The target is a CENP-V/GFA domain-containing protein from Rhodobacterales, possibly just one domain of it. Its sequence is: MITGSCLCGANAFELDAAPGPVTACHCGQCRRYSGFHAASIDYDAKDMRWLRQGHLSRFTHPGGSTRVFCGTCGTKLWFEYADGGLSLEAGVMDAPTGARLAEHIFVADKGDFYDIADGLPQQQGWED

The site spans several strands, neighbouring loops and the chain's tail, mixing aromatic and acidic side chains. The starting design is a helical minibinder of 63 residues: VKRPSPLLLKNALDDVAAEFGQPPLAPQDQLRIARKMRRRYPDPAEAVRATKRYLRRVYRAQQ

Structure prediction before any mutation:
């Protein structure tokens, strides 16, 4: 059982299923939202339970997906896909998580202020 | 087995967004939609049609 919370603790939750691999997303939206690049796990909302639920703020993109963050301290918690799935920010989970960074996506849009040197798989963008 | 490329489906999503005067969807949304449509519709033409139908339905519901 893994717990997580925002910085101020007003929003706290428990994860019943083990988290999967962490994906780093280097796209422009993720960079702006996270301040660097995103690092998240795909997670099923049915496996998450609230321990405390305080003020949540939401930003809905065109097309219906939503970024959810703490309304008190601003901590980014997850991205909600329109189908109800979550992309949970890895940084809000309490250690030990059992989760490891496993891949990078949208590397063609990466910020110019860092390099990727971990040797993990990189997907540039949309090429197949 | 030939499958629709993620780029083909991204372009379909961008075309629909432009029809509705909207900016492109978030890249992670586009990728999630493209991956689902590729799995469900192995034929590229069907995948493009399904992808466009889905996003048009979303935008019409928002109006």

All structures and binding effects here are computed, not measured. Each mutant is made from the current lead, initially the starting design, and compared with it. Edited residues belong to the binder, and the residues they touch belong to the target.

Binder Leu7, in helix 1, rests against target Trp126, while loop residue Leu25 grazes Pro62 and Gly63. Is binding tighter, looser or the same with Leu7→Pro and Leu25→Ala?

Looser, by prediction, with no reliable placement on the target. Proline may disturb the helix and alanine offers less surface, but their effects cannot be separated.

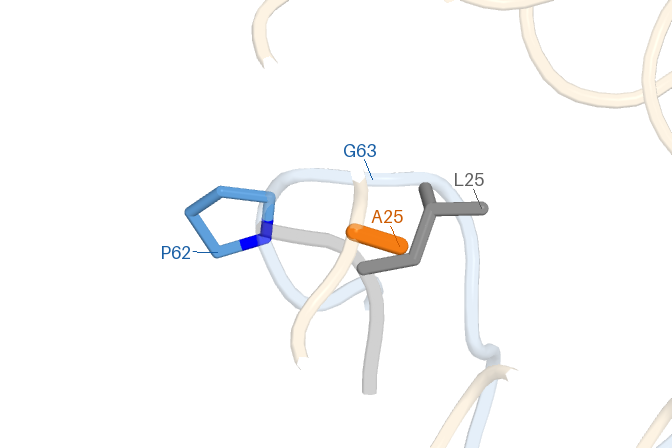
Leu25→Ala near Pro62 and Gly63, with the old side chain gray, the new one orange and target residues blue. In every panel, a dashed line is a polar contact in that particular model; the text counts only contacts that most of the models share.

In helix 2, Leu31 nestles against target Ile105, Phe106 and Trp126, and Arg35 brushes Gln123; loop residue Ala26 just reaches Gln29. What happens with Ala26→Gly, Leu31→Met and Arg35→Ala?

Predicted binding stays about level, and the current lead is kept. The new contacts are uncertain, though flexible, hydrophobic methionine is a plausible substitute for leucine.

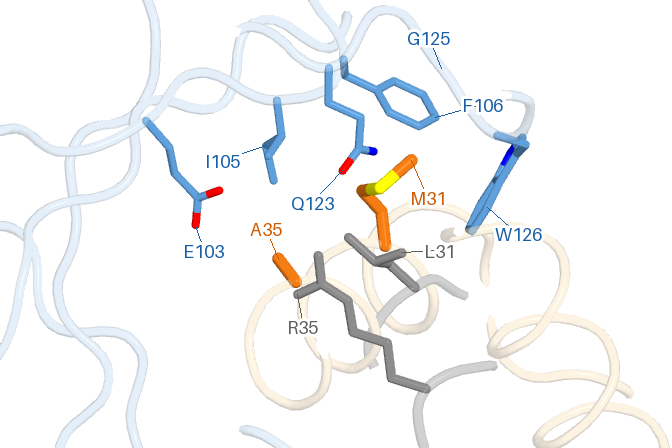
Leu31→Met and Arg35→Ala with target Glu103, Ile105, Phe106, Gln123 and Trp126.

Lys10, in helix 1, lies against target Trp126. What's the verdict on Lys10→Trp?

Unfavourable, with weaker predicted binding and no dependable pose. Lysine's slender chain can lie along an aromatic ring where a second rigid ring may not fit.

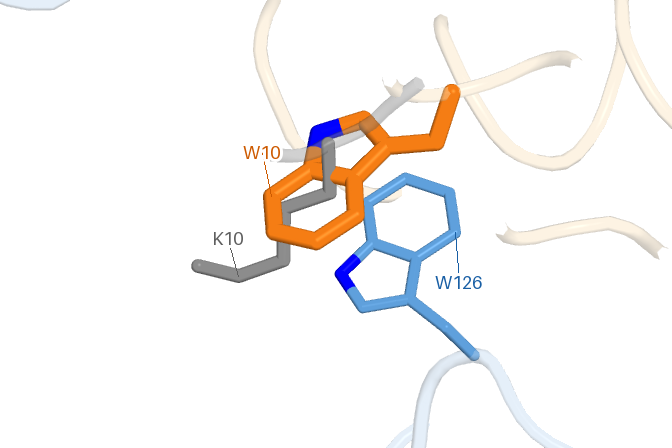
Lys10→Trp beside target Trp126.

Loop residue Gln22 skims target Pro62, and Tyr59 in helix 3 leans on Gly63. Would Gln22→Val with Tyr59→Ile tighten or loosen the grip?

Tighten it, the prediction says, and this mutant becomes the current lead. Neither new residue holds a steady target contact. Elsewhere, binder Asp29 gains packing against Ala82, Arg32 a salt bridge to Asp42 and Arg35 a hydrogen bond to Gln123, while Pro27 leaves target Cys27. The benefit may be indirect, and neither edit can claim it alone.

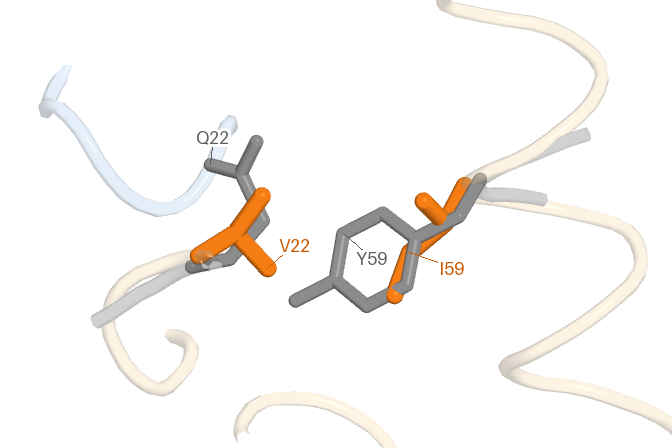
Tyr59→Ile and Gln22→Val, with no target residue close enough to draw.

In helix 2, Gln28 meets target Phe79, and Leu31 sits against Ile105, Phe106 and Trp126. What is the effect of Gln28→Phe with Leu31→Val?

Unfavourable: modelled binding suffers, and the pose is uncertain. Valine is shorter and less suited to helices than leucine, though the added ring at position 28 could equally be responsible.

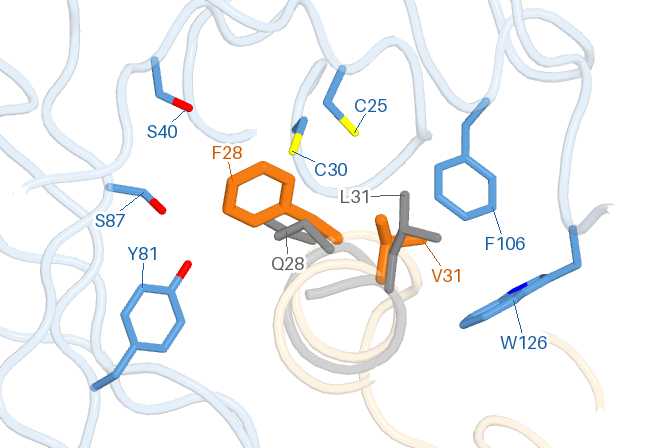
Gln28→Phe and Leu31→Val with target Tyr81, Ser87, Phe106 and Trp126.

Tyr54, in helix 3, touches target Asp83 and hydrogen-bonds to its backbone. Leu25 grazes Gly63, Ser65 and Ala82, and Leu31 covers its hydrophobic patch. Tighter, looser or the same with Leu25→Ile, Leu31→Ala and Tyr54→Leu?

Much looser, as computed, with no trustworthy contacts to inspect. Alanine probably leaves the patch poorly covered, although the other edits may contribute.

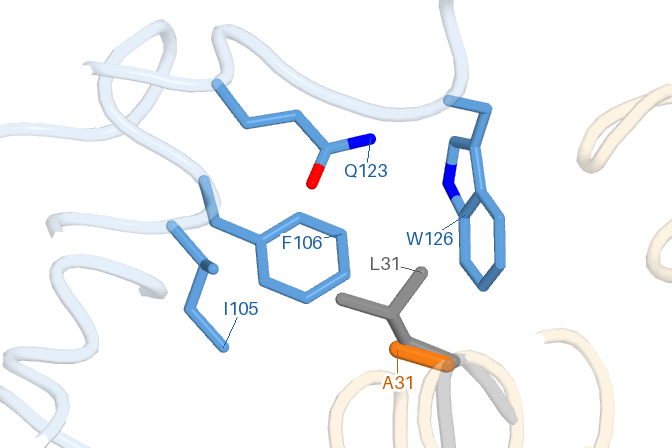
Leu31→Ala with target Ile105, Phe106, Gln123 and Trp126.

Lys10 contacts target Trp126. In helix 2, Arg35 now pairs with Glu103 and hydrogen-bonds to Gln123, while Arg38 just reaches Asp128. What happens when the binder carries Lys10→Arg, Arg35→Leu and Arg38→Glu?

Binding is expected to deteriorate. The pose is unresolved, but removing two positive charges near acidic residues, and adding a negative one, is a plausible cause.

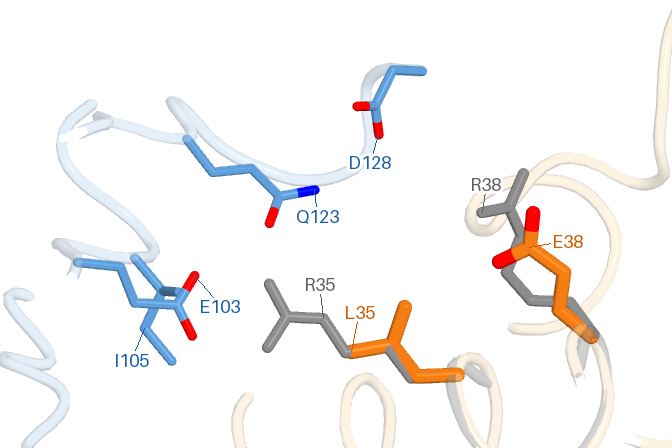
Arg35→Leu and Arg38→Glu with target Glu103, Ile105, Gln123 and Asp128.

Tyr54 still rests on target Asp83 and hydrogen-bonds to its backbone. What's the verdict on Tyr54→Phe, which removes the hydroxyl?

Favourable: predicted binding improves, and the edit joins the current lead. Phe54 gives up the hydrogen bond but lies against both Ala82 and Asp83. That bond may not have repaid the cost of taking the hydroxyl out of water.

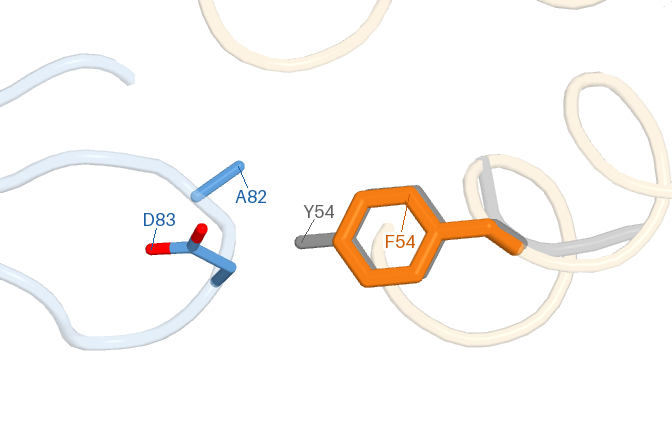
Tyr54→Phe beside target Ala82 and Asp83.

Pro6, in helix 1, sits against target Asp128. Would Pro6→Leu tighten or loosen the grip?

Loosen it greatly, according to the prediction, which yields no settled pose. Proline's rigidity may help position the helix in this version of the binder, but the contacts give no explanation.

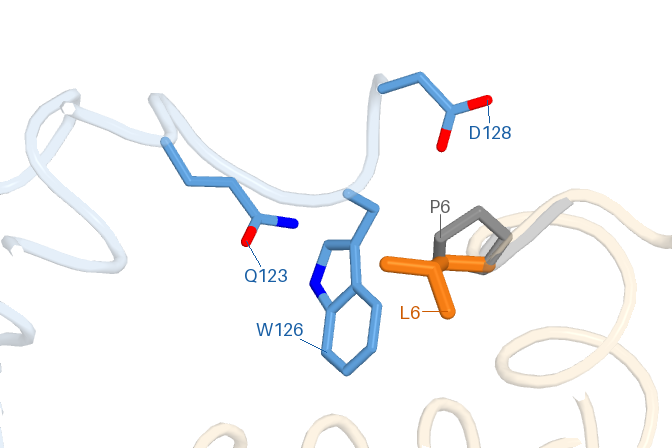
Pro6→Leu with target Gln123, Trp126 and Asp128.

Arg32, in helix 2, forms salt bridges with target Asp42 and Asp83 and lies against Tyr81. Leu25 now meets Gly64 and Ala82, and Leu31 keeps its three hydrophobic partners. How do Leu25→Phe, Leu31→Phe and Arg32→Met affect binding?

Very unfavourably: computed binding suffers badly, and the placement is unclear. Methionine cannot make salt bridges, and the two rings may crowd the interface.

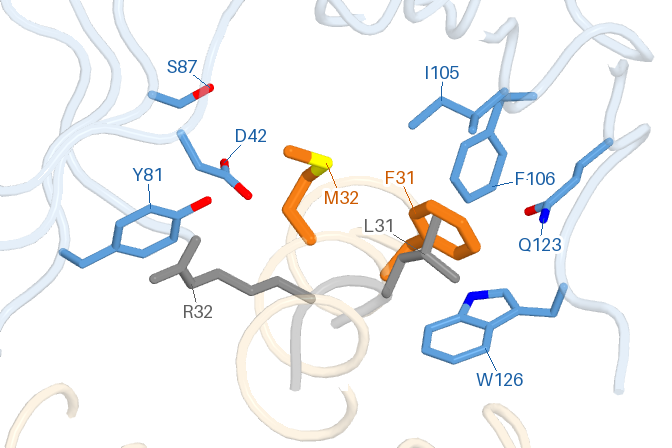
Leu31→Phe and Arg32→Met with target Asp42, Tyr81, Ile105, Phe106 and Trp126.

Lys10 flanks target Trp126, and Arg32 links Asp42 and Asp83. Is binding tighter, looser or the same with Lys10→Tyr and Arg32→Ser?

Far looser in the prediction, without a credible pose. Short, neutral serine probably cannot replace arginine, and tyrosine may fit poorly at position 10, as suspected for tryptophan.

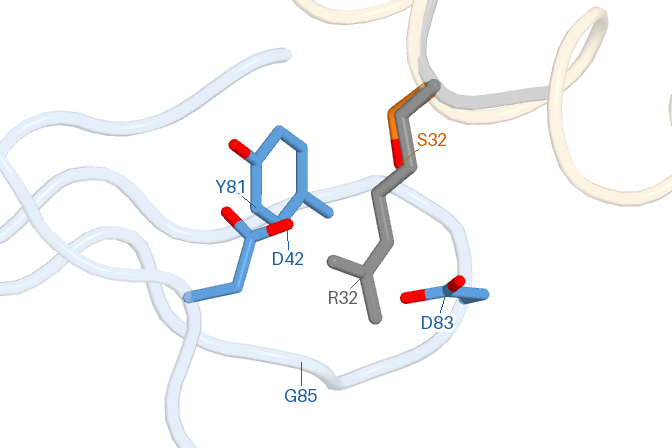
Arg32→Ser with target Asp42, Tyr81, Asp83 and Gly85.

Leu7 touches target Trp126, and Gln28 touches Phe79. What happens to binding with Leu7→Tyr and Gln28→Phe?

It is predicted to deteriorate sharply, leaving the new contacts unknown. Both mutants carrying Phe28 lose ground, suggesting that a ring is unwelcome there, though neither isolates the edit.

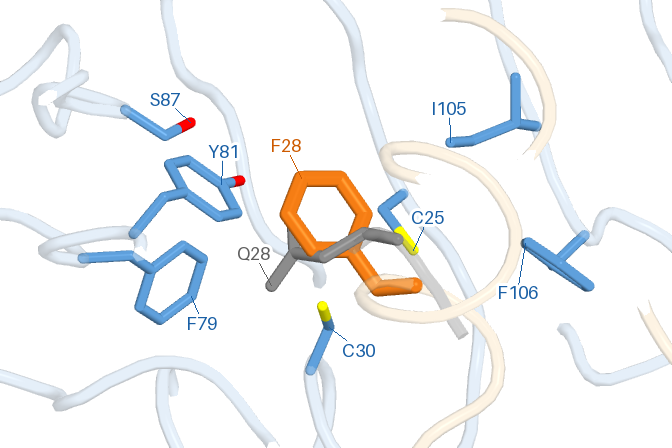
Gln28→Phe with target Phe79, Tyr81, Ser87 and Phe106.

Loop residue Pro23 rests on target Pro62 and Gly63. Asp29, in helix 2, hydrogen-bonds to Ser65 and the Ala82 backbone while touching Phe79 and Tyr81, and Arg32 holds its two salt bridges. What's the verdict on Pro23→His, Asp29→Leu and Arg32→Asn?

Unfavourable, with much weaker modelled binding and no firm placement. A lost polar network is the likely reason, since leucine's side chain cannot hydrogen-bond and asparagine has no charge.

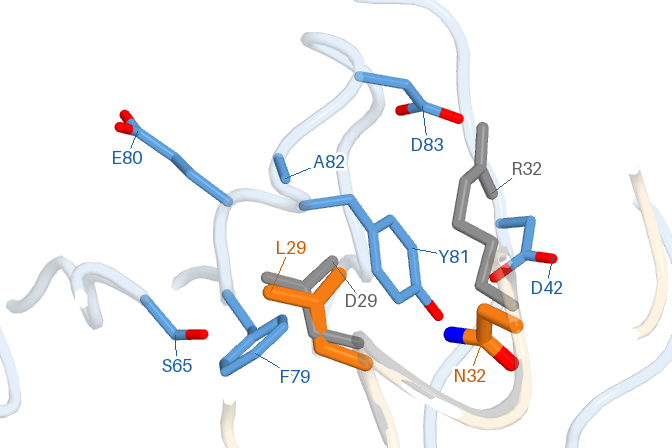
Asp29→Leu and Arg32→Asn with target Asp42, Ser65, Phe79, Tyr81, Ala82 and Asp83.

Lys10 lies along target Trp126, while Ile33 in helix 2 only brushes Ala82. Would Lys10→Gln with Ile33→Leu tighten or loosen the grip?

Loosen it, as modelled. Gln10 still meets Trp126, and Leu33 has no lasting target contact. Losing lysine's charge beside the ring may matter, but these small contact changes do not settle the cause.

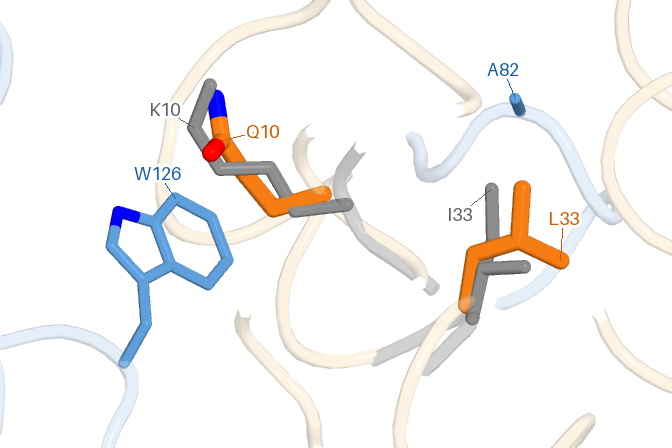
Lys10→Gln and Ile33→Leu with target Ala82 and Trp126.

Arg32 pairs with target Asp42 and Asp83 and leans on Tyr81. What is the effect of Arg32→Lys, which keeps the positive charge?

Strongly unfavourable: predicted binding suffers, and no clear pose emerges. Charge alone seems insufficient. Arginine's longer reach and broad, flat tip probably let it engage both aspartates at once.

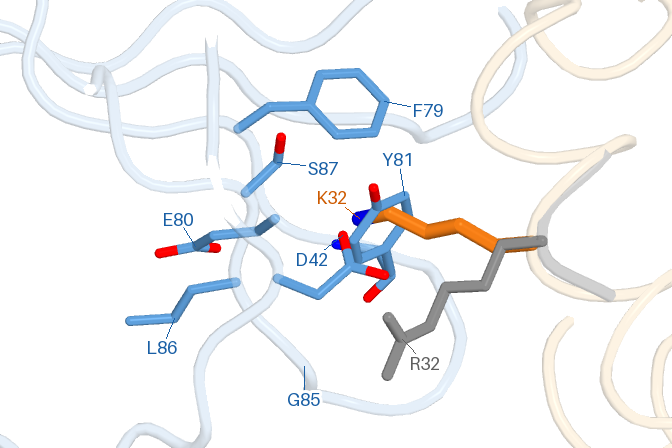
Arg32→Lys with target Asp42, Phe79, Tyr81 and Ser87.

Ile33 skims target Ala82, and Arg35 bonds with Glu103 and Gln123. Tighter, looser or the same with Ile33→Ala and Arg35→Val?

Much looser, by computation, with the pose in doubt. Valine cannot keep the salt bridge and favours helices less, while alanine may weaken the binder's own packing. An earlier mutant carrying Arg35→Ala stays level, so arginine is not always required here.

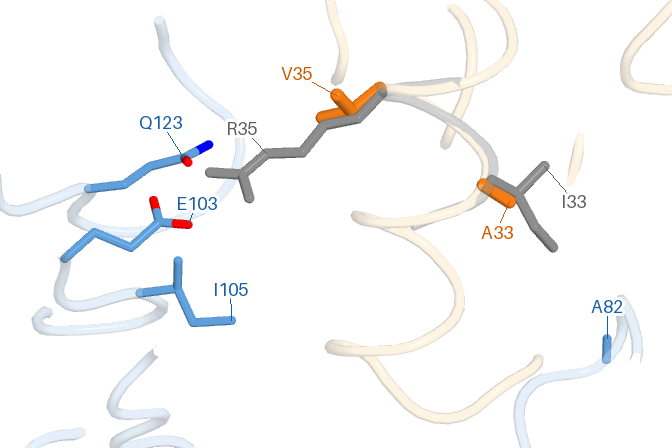
Arg35→Val and Ile33→Ala with target Ala82, Glu103, Ile105 and Gln123.

Pro6 meets target Asp128, Gln28 meets Phe79, and Ile59 has no steady partner. What happens when the binder carries Pro6→Leu, Gln28→Lys and Ile59→Tyr?

Binding is predicted to improve greatly, making this the current lead. Leu6 lies against Trp126, and its backbone hydrogen-bonds to Asp128. Lys28 runs along Phe79 and Tyr81 and hydrogen-bonds to Ser87, while the restored Tyr59 bonds to the Gly63 backbone. Binder Pro23 loses its contact with Gly63, and Arg35 its bond to Gln123.

Lysine's long chain and polar tip seem suited to passing aromatic rings and reaching a serine, but no edit can be credited alone. Pro6→Leu by itself is strongly unfavourable in the prediction, so its effect may depend on its companions.

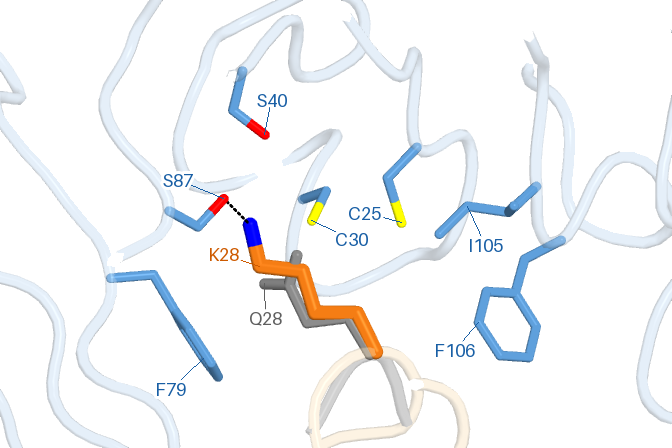
Gln28→Lys with target Phe79, Ser87, Ile105 and Phe106.

Leu31 remains against target Ile105, Phe106 and Trp126. What's the verdict on Leu31→Phe alone?

Unfavourable, with far weaker predicted binding and no reliable pose. The patch probably lacks room for a rigid ring, however hydrophobic.

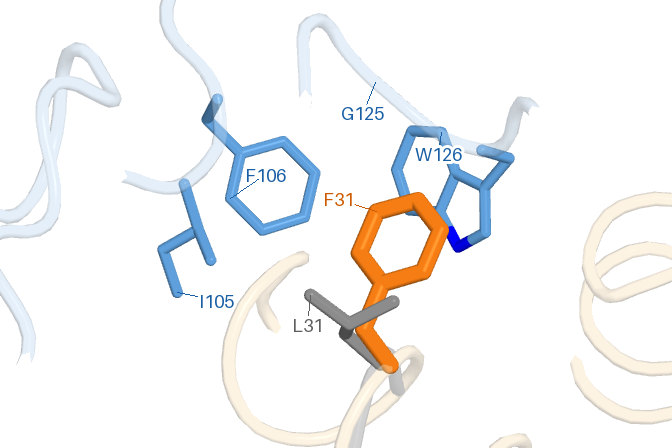
Leu31→Phe with target Ile105, Phe106, Gly125 and Trp126.

The best design overall carries Pro6→Leu, Gln22→Val, Gln28→Lys and Tyr54→Phe. Its interface is confidently modelled, and it is predicted to bind far better than the start. Its sequence is: VKRPSLLLLKNALDDVAAEFGVPPLAPKDQLRIARKMRRRYPDPAEAVRATKRFLRRVYRAQQ

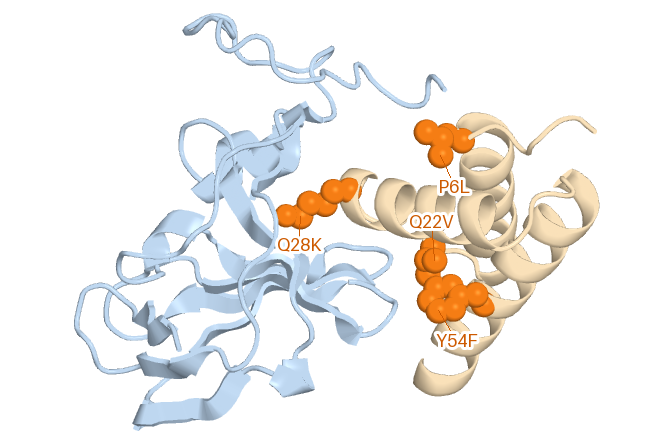
The whole final complex, with the target pale blue, the binder pale orange and side chains that differ from the start as orange spheres.

What does this target want from a binder?

The predictions favour an interface centred on helix 2. There, arginine at 32 joins target Asp42 and Asp83, and a medium-sized aliphatic residue at 31, leucine or perhaps methionine, covers Ile105, Phe106 and Trp126. With less direct evidence, they favour aspartate at 29 for Ser65 and Ala82, lysine at 28 for Phe79, Tyr81 and Ser87, and positive residues at 35, 36 and 38 facing Glu103, Asp83 and Asp128.

Around that core, binder Leu6, Leu7 and Lys10 gather on target Trp126, though Leu6 is favoured only alongside Lys28 and Tyr59. Phenylalanine is preferred to tyrosine at 54. The predictions argue against replacing binder Arg32, even with lysine, and against rings at 10 or 31. Mutants with several edits also caution against shrinking Leu31, placing a ring at 28 or stripping charged residues from helix 2.